A binder for this site on the DUF2384 domain-containing protein from Pseudomonadota faced a mixed chemical problem. The target's helices and an adjoining loop presented nonpolar side chains among charged and polar ones, so covering the surface meant excluding water from the former while leaving the latter solvated or paired.

Target sequence: MAQAQVAHSYAVVSGFVDSLQEPRTPYISPSRLSKALGVKVANLAELTGVHRNTLRNPSSERLQGRMREMIKAISAVAELTGDLQKAIYWYRNEPIADYGHRTAAELVADGEIEAVLAYIRDLENGARG

Starting minibinder, 63 residues: MSVKEVIIKLLKIVVRFKKNGGKFTKEDDEIIKEAFRIYVFDDEYAEEAKAILELLEEAEKKQ

Here is the predicted structure of the unmutated complex.
Amino acid sequence: MAQAQVAHSYAVVSGFVDSLQEPRTPYISPSRLSKALGVKVANLAELTGVHRNTLRNPSSERLQGRMREMIKAISAVAELTGDLQKAIYWYRNEPIADYGHRTAAELVADGEIEAVLAYIRDLENGARG
Amino acid sequence: MSVKEVIIKLLKIVVRFKKNGGKFTKEDDEIIKEAFRIYVFDDEYAEEAKAILELLEEAEKKQ
């Protein structure tokens, strides 16, 4: 029961992350991430909080760092729920009352990844409660 | 498999590939995937995993 839930959540998260790599490179693919999120690549500028010109260099440390943050937040919720699509929906759409009803996506774009991860940890602790 | 074990195995893959070339096995591909997960998630070892994956990419380009 708990073991089966953990195995499912691991498979969901690892499958998501594995799909985002350009094969045998150290880079998160902006095109693969945008496809997984259901957005155009150009929209990643808004979601990552980088200038659109930064998207011209997919290996940019700034872009890669922000994409890592997005993936961490989405993966944390996907692990908690066992459902990647619900995690993506939450990430993009669910207002967080504690942060002025901003979404996790808005917080990450503003550089507030640690607030998002802390909030998710609080949700996890309450769910175990 | 521990993060350190993945890093060691990835280094062995890089050394072997630089010396001999050839194909990556299914096991090699799994190690490479694990290293990518370390880059994404492990704040302590992310830069080490990234650096070794960059070495592999460089070696592959030279083949």
């Amino acid at each position: 029961m708990a073991q089966a839930q953990v195995a499912h959540s691991y498979a969901v998260v690892s499958g998501f992350v594995d799909s985002l790599q350009e094969p045998r490179t150290p880079y998160i693919s902006p095109s693969r991430l945008s496809k997984a999120l259901g957005v155009k690549v150009a929209n990643l500028a808004e979601l990552t909080g980088v200038h659109r010109n930064t998207l011209r260099n997919p290996s940019s440390e700034r872009l890669q760092g922000r994409m890592r943050e997005m993936i961490k937040a989405i993966s944390a919720v996907a692990e908690l729920t066992g459902d990647l699509q619900k995690a993506i929906y939450w990430y993009r759409n669910e207002p967080i009352a504690d942060y002025g009803h901003r979404t996790a996506a808005e917080l990450v774009a503003d550089g507030e990844i640690e607030a998002v991860l802390a909030y998710i940890r609080d949700l996890e602790n309450g769910a175990r409660g | 498999m521990s993060v350190k074990e993945v890093i060691i195995k990835l280094l062995k893959i890089v050394v072997r590939f630089k010396k001999n070339g050839g194909k990556f096995t299914k096991e090699d591909d799994e190690i490479i995937k694990e290293a990518f997960r370390i880059y994404v998630f492990d704040d302590e070892y992310a830069e080490e995993a990234k650096a070794i994956l960059e070495l592999l990419e460089e070696a592959e380009k030279k083949q």

In the starting model, the binder's second helix lay against the target's helices and loop, while its third helix ran along the loop. Each mutant was made from, and compared with, the best design up to that point, called the working design. All structures and outcomes were computational predictions, and none was confirmed by experiment.

## Val40Asp

Val40Asp, in the binder's second helix, greatly reduced predicted binding. The valine had rested against target Val17 and Ile71, with its backbone hydrogen-bonded to target Arg68, whereas the mutant could not be placed reliably. A carboxylate would probably be costly to strip of water among such nonpolar neighbours.

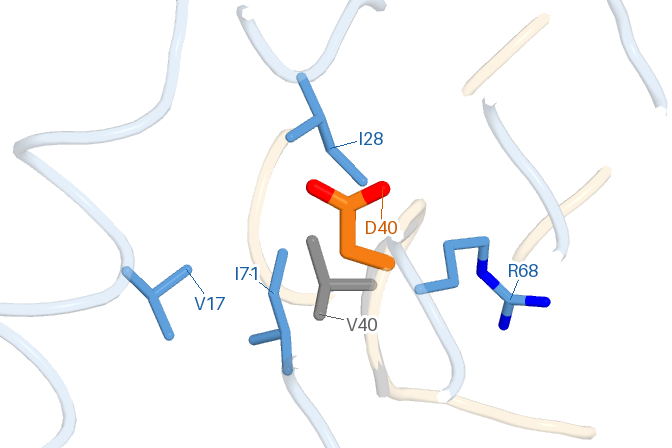
Val40Asp overlaid on the earlier pose, with the old side chain in gray, the new one in orange, and target Val17, Ile28, Arg68 and Ile71 in blue. Only one of the repeated predictions is pictured each time, with dashes for its possible hydrogen bonds; the text counts only contacts that most of the models share.

## Phe36Val

A large predicted loss followed Phe36Val, one turn earlier in the same helix. The phenyl ring had reached across target Val17, Gln21, Pro26, Tyr27 and Ile28, spanning helix and loop. With valine, no dependable binding mode emerged. Although still hydrophobic, it was presumably too small to cover that surface.

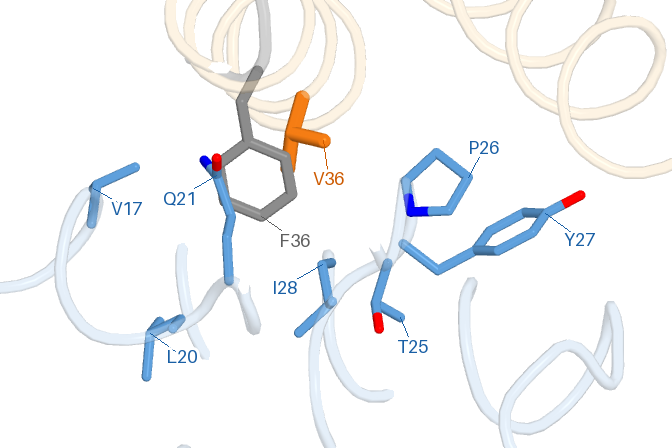
Phe36Val beside target Val17, Gln21, Pro26, Tyr27 and Ile28.

## Phe41Glu

The Phe41Glu mutant was predicted to bind far worse. At the end of the second helix, the ring had lain against target Val13, Val17, Lys72 and Ser75; glutamate only grazed target Val13, Val17 and Arg68. Binder Phe36 also lost its packing with target Tyr27, binder Arg37 its hydrogen bond to target Tyr10, and binder Asp43 its salt bridge to target Arg68. Nearby positive charges apparently could not repay the loss of nonpolar contact.

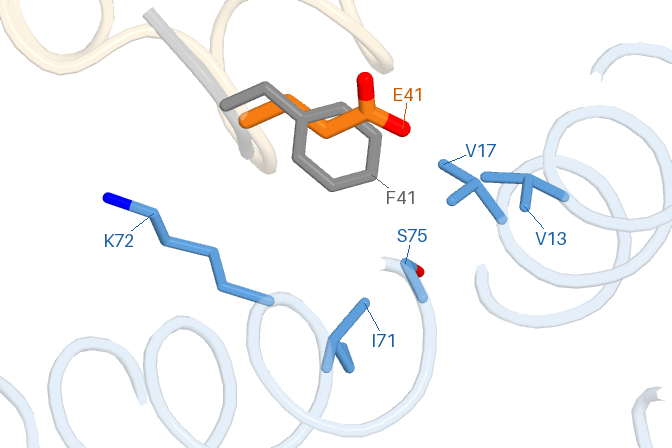
Phe41Glu with target Val13, Val17, Ile71, Lys72 and Ser75.

## Phe36Pro

With Phe36Pro, predicted binding was sharply reduced. The ring's contacts with target Val17 and the loop gave way to an uncertain placement of the whole binder. Proline removes the aromatic surface and lacks the amide hydrogen needed within a helix, so both packing and backbone geometry may have suffered.

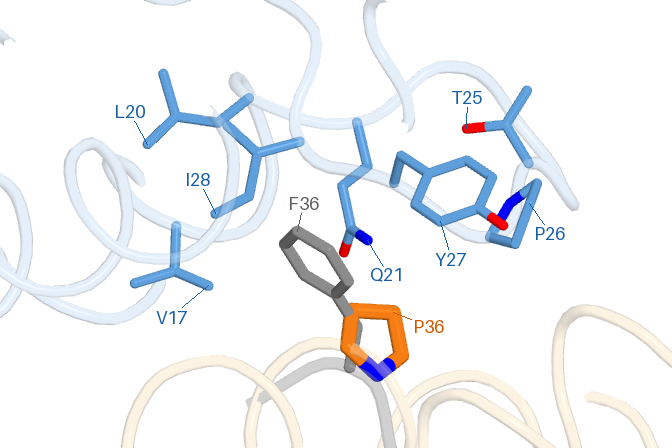
Phe36Pro facing target Val17, Gln21 and Thr25 through Ile28.

## Ile32Leu

Ile32Leu, in the second helix, left predicted binding essentially unchanged. Both isomers leaned on target Arg24, and binder Tyr39 picked up contact with target Pro26. The position of the side-chain branch seemed to matter little here, and the swap was not kept.

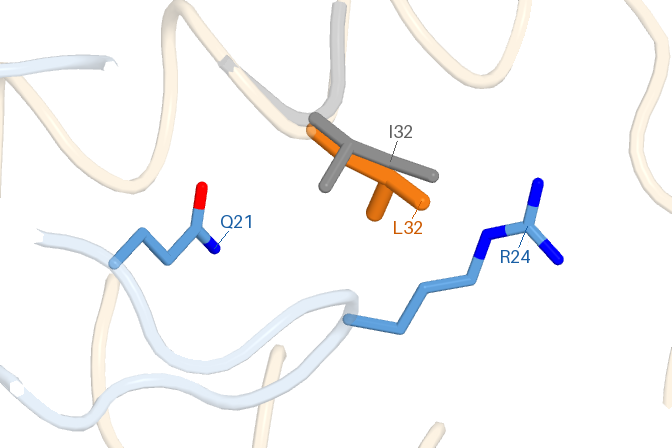
Ile32Leu near target Gln21 and Arg24.

## Ala46Pro

The Ala46Pro mutant ranked far worse. The alanine, early in the third helix, had only brushed target Arg68, yet its replacement left no trustworthy model of the complex. So faint a contact did not explain the loss; proline may instead have disturbed how the binder's helices sat together.

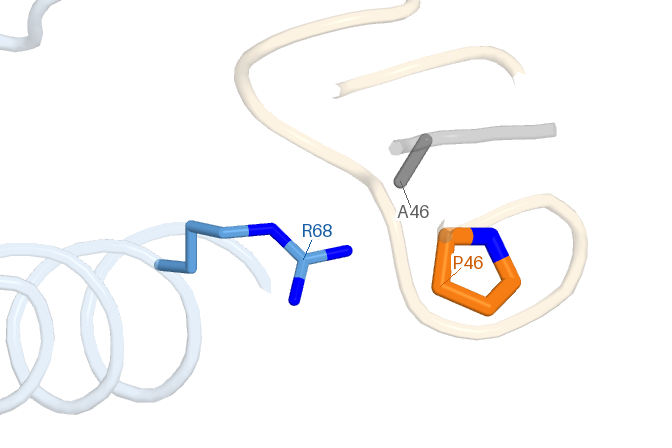
Ala46Pro superimposed on the earlier pose, beside target Arg68.

## Phe36Thr

Phe36Thr brought a large predicted loss. Where phenylalanine had nestled between target Val17 and the loop, threonine supported no convincing arrangement. Valine, proline and threonine differ in polarity and backbone preference, but all lack a broad ring, which suggested that missing surface was their common problem.

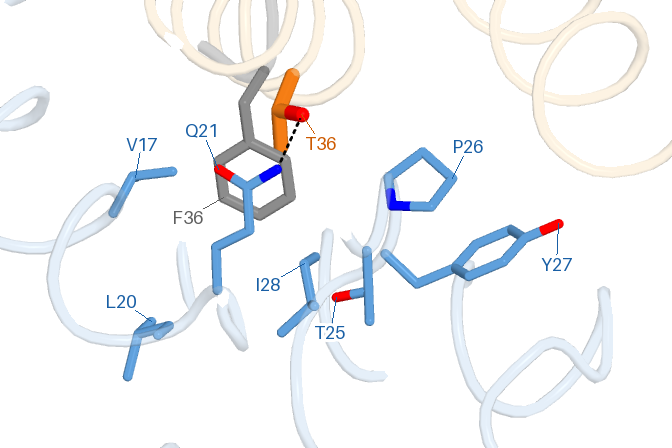
Phe36Thr among target Val17, Leu20, Gln21, Pro26 and Tyr27.

## Glu60Val

Predicted binding was about the same after Glu60Val, near the end of the third helix. The salt bridge to target Arg24 disappeared, and valine found no lasting partner. Binder Tyr39 also lost contact with target Ile28 and Gln64, and binder Glu54 its hydrogen bond to target Tyr27. The salt bridge seemed to contribute little overall, as is common for ion pairs open to water. The swap was not retained.

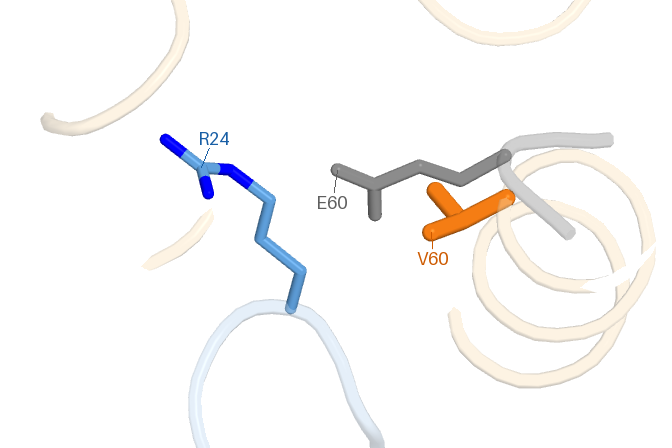
Glu60Val next to target Arg24.

## Glu34Pro

Glu34Pro reduced predicted binding. Neither residue made persistent contact with the target, and the only change was added packing between binder Val40 and target Ile28, which did not account for the result. Proline plausibly strained the second helix, which carried much of the interface.

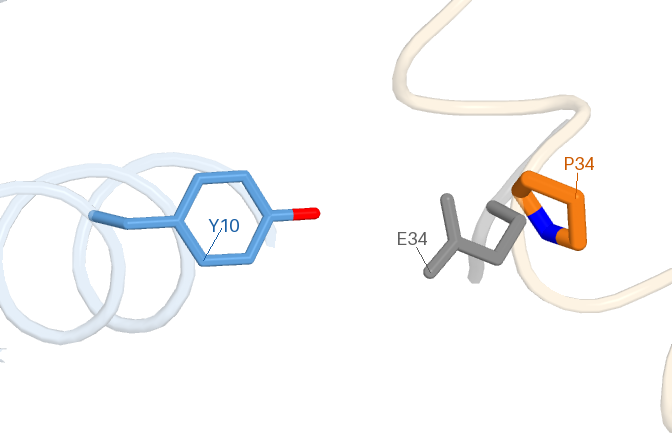
Glu34Pro shown with target Tyr10.

## Val40Trp

With Val40Trp, the binder was predicted to bind far worse. Valine had fitted against target Val17 and Ile71, but the tryptophan mutant had no well-defined position on the target. The bulky indole probably exceeded the available space, so hydrophobicity alone appeared insufficient.

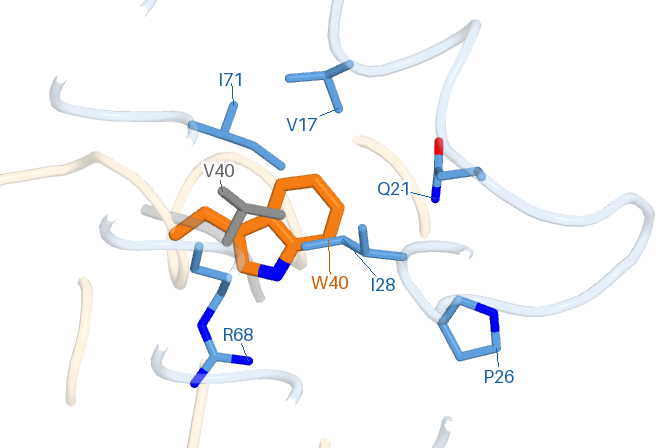
Val40Trp amid target Val17, Gln21, Pro26, Ile28, Arg68 and Ile71.

## Leu53Tyr

Leu53Tyr, in the third helix, gave a predicted loss. Leucine had rested on target Pro26; tyrosine spread over target Arg24, Thr25 and Pro26 and hydrogen-bonded to target Gln21 and the Thr25 backbone. Binder Tyr39, Val40 and Lys50 also gained loop contacts. However, binder Phe36, Val40 and Phe41 lost their packing with target Tyr27, Val17 and Val13, respectively. The extra hold on the loop may have come at the expense of more valuable contacts with the target helix.

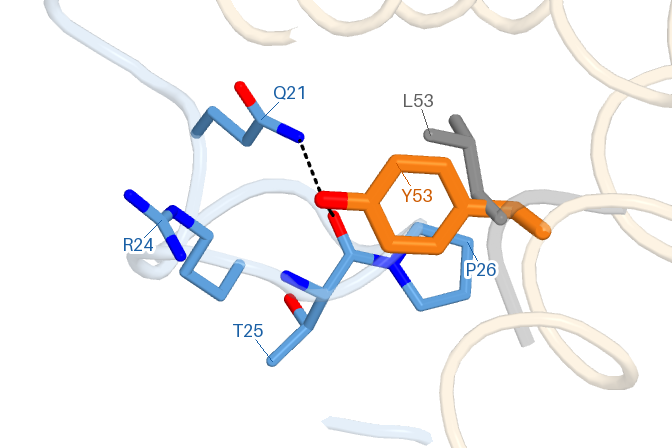
Leu53Tyr alongside target Gln21, Arg24, Thr25 and Pro26.

## Phe41Gln

Predicted binding was greatly reduced by Phe41Gln. Without the ring that had covered target Val13, Val17, Lys72 and Ser75, the binder's placement became unreliable. Because neutral glutamine fared poorly just as glutamate had, lost hydrophobic surface was a likelier cause than charge alone.

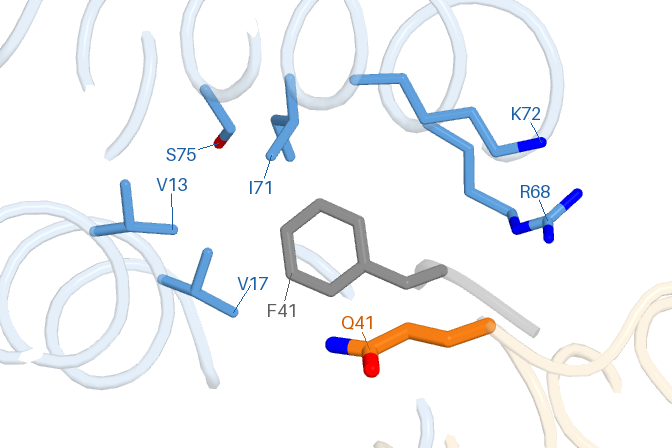
Phe41Gln laid over the earlier pose, with target Val13, Val17, Lys72 and Ser75.

## Leu53Asn

The Leu53Asn mutant ranked worse, leaving the starting sequence as the working design. Asparagine still met target Pro26, and binder Val40 and Lys50 gained contact with target Ile28 and Tyr27. Yet binder Arg37, Val40 and Phe41 parted from target Tyr10, Val17 and Val13, respectively. The resemblance to the tyrosine mutant suggested that leucine helped the binder sit evenly across helix and loop.

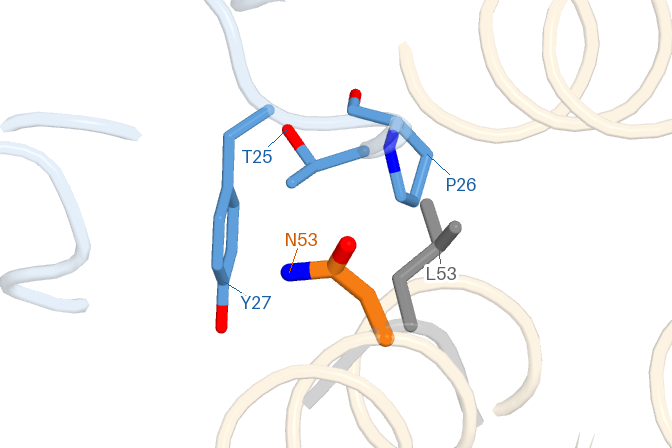
Leu53Asn near target Thr25, Pro26 and Tyr27, with the old binder overlaid on the new pose.

## Lys50Phe

Lys50Phe, in the third helix, improved predicted binding and entered the working design. Lysine had scarcely reached target Pro26, Tyr27 and Glu61, whereas phenylalanine settled against Pro26 and Tyr27. Binder Val40 gained packing with target Ile28, although binder Glu54 lost its hydrogen bond to target Tyr27. Aromatic rings pair well with proline and tyrosine rings, so the swap probably exploited an underused nonpolar patch.

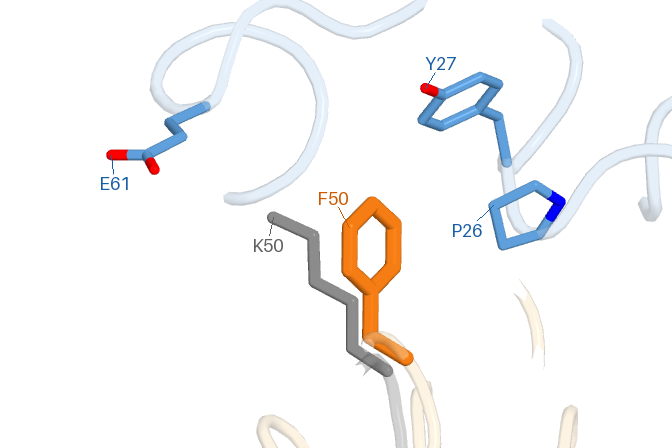
Lys50Phe with target Pro26, Tyr27 and Glu61.

## Val40Ile

Val40Ile produced a predicted gain and was carried forward with Lys50Phe. Isoleucine kept the packing with target Ile28 and Ile71 and the backbone hydrogen bond to target Arg68, though not the contact with target Val17 in this model. Binder Asp29 gained a salt bridge to target Arg24, and binder Ile32 and Leu53 gained packing with target Arg24 and Thr25. Meanwhile, binder Phe36 drew away from target Leu20, and binder Tyr39 from target Ile28 and Gln64. One extra carbon may have filled the space better, without the charge of aspartate or the bulk of tryptophan.

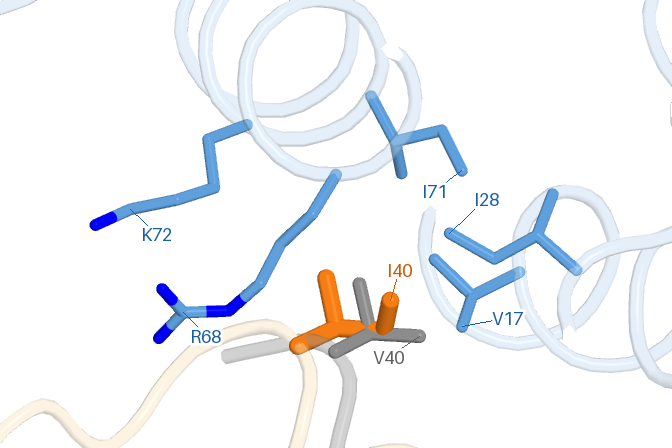
Val40Ile among target Val17, Ile28, Arg68, Ile71 and Lys72.

## Glu60Gln

The Glu60Gln mutant was predicted to bind better and became the working design. A hydrogen bond to the backbone of target Arg24 replaced the salt bridge to its side chain, while binder Leu53 and Glu54 lost packing with target Thr25 and Pro26. Valine had removed the charge without benefit, albeit in an earlier background, so the gain plausibly came from the amide's new hydrogen bond.

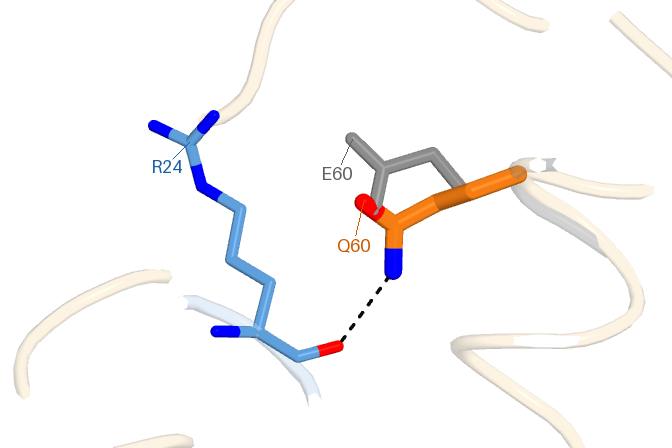
Glu60Gln beside target Arg24.

## Phe24Tyr

A predicted loss accompanied Phe24Tyr, in the loop before the binder's second helix. Either ring lay against target Arg24, and the contacts offered no explanation. The added hydroxyl may have been awkward to accommodate, and phenylalanine stayed.

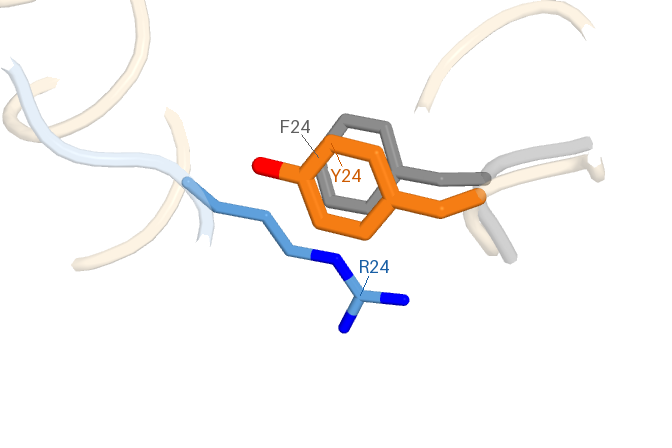
Binder swap Phe24Tyr next to target Arg24.

## Arg37Tyr

Arg37Tyr, in the second helix, ranked worse than the working design. Tyrosine rested on target Ser14 but gave up arginine's salt bridge to target Asp18, which also lost contact with binder Lys33. Packing against a small polar residue apparently could not substitute for pairing with the carboxylate.

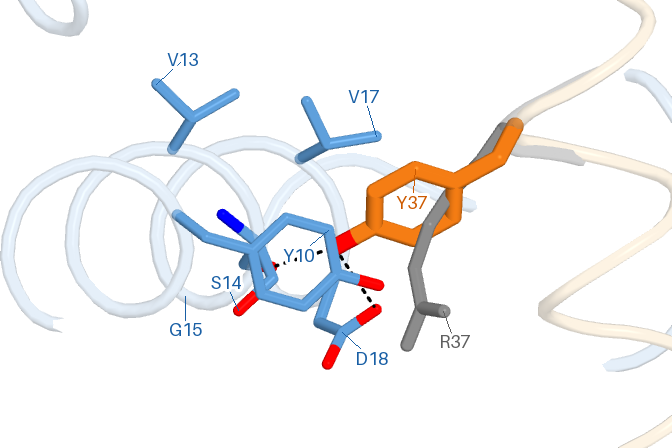
Arg37Tyr facing target Tyr10, Ser14, Val17 and Asp18.

## Arg37Lys

With Arg37Lys, predicted binding was effectively unchanged, and arginine was retained. Lysine preserved the salt bridge to target Asp18, hydrogen-bonded to target Ser14, and lay along target Ser14 and Val17. Taken with the tyrosine result, this suggested that positive charge mattered more than which group supplied it.

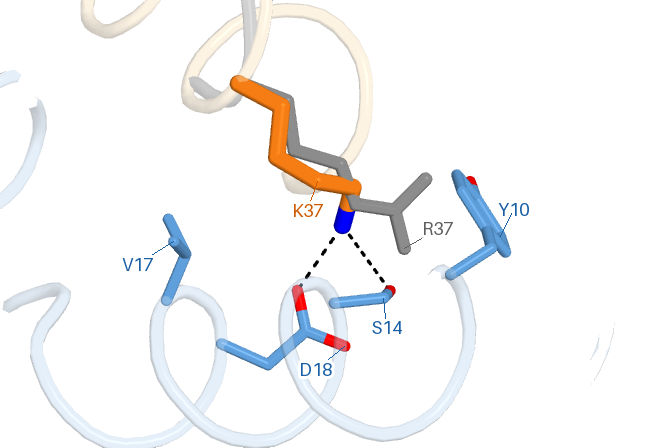
Arg37Lys with target Tyr10, Ser14, Val17 and Asp18.

## The final design and the target's preferences

The best design overall was Lys50Phe + Val40Ile + Glu60Gln. It was predicted to bind far better than the start, and its interface was modelled with confidence.

Final sequence: MSVKEVIIKLLKIVVRFKKNGGKFTKEDDEIIKEAFRIYIFDDEYAEEAFAILELLEEAQKKQ

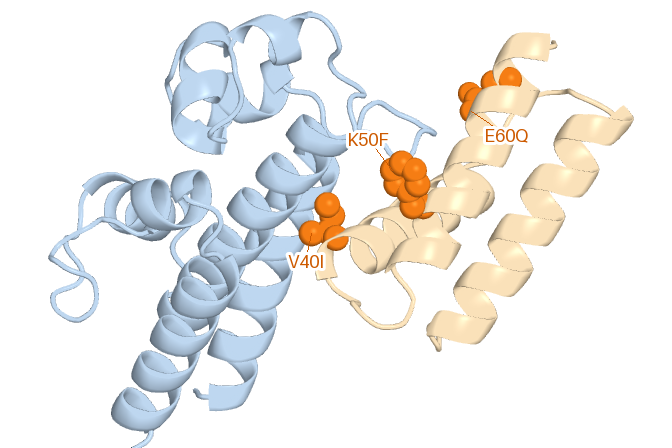
The whole final complex, with the target in pale blue, the binder in pale orange, and the side chains of Lys50Phe + Val40Ile + Glu60Gln as orange spheres.

The predictions favored a hydrophobic centre on the binder's second helix. Phe36 spanned target Val17 and the loop, Phe41 covered target Val13, Val17, Lys72 and Ser75, and a medium-sized aliphatic residue at position 40 fitted between them. Isoleucine served best there, touching target Val17, Ile28 and Ile71 in the final model. On the third helix, they favored an aromatic ring at position 50 against target Pro26 and Tyr27, with leucine beside it at position 53.

Around this centre, the preferred binder residues were arginine or lysine at position 37 opposite target Asp18, and phenylalanine at 24, isoleucine or leucine at 32 and glutamine at 60 around target Arg24. Binder Asp43 paired with target Arg68 and Lys72, and binder Asp29 with target Arg24, but neither was varied. The predictions disfavored small or polar replacements for the central rings, a carboxylate or a bulky ring at position 40, tyrosine at 24, 37 or 53, asparagine at 53, and proline in the interface helices, even where the original residue hardly met the target.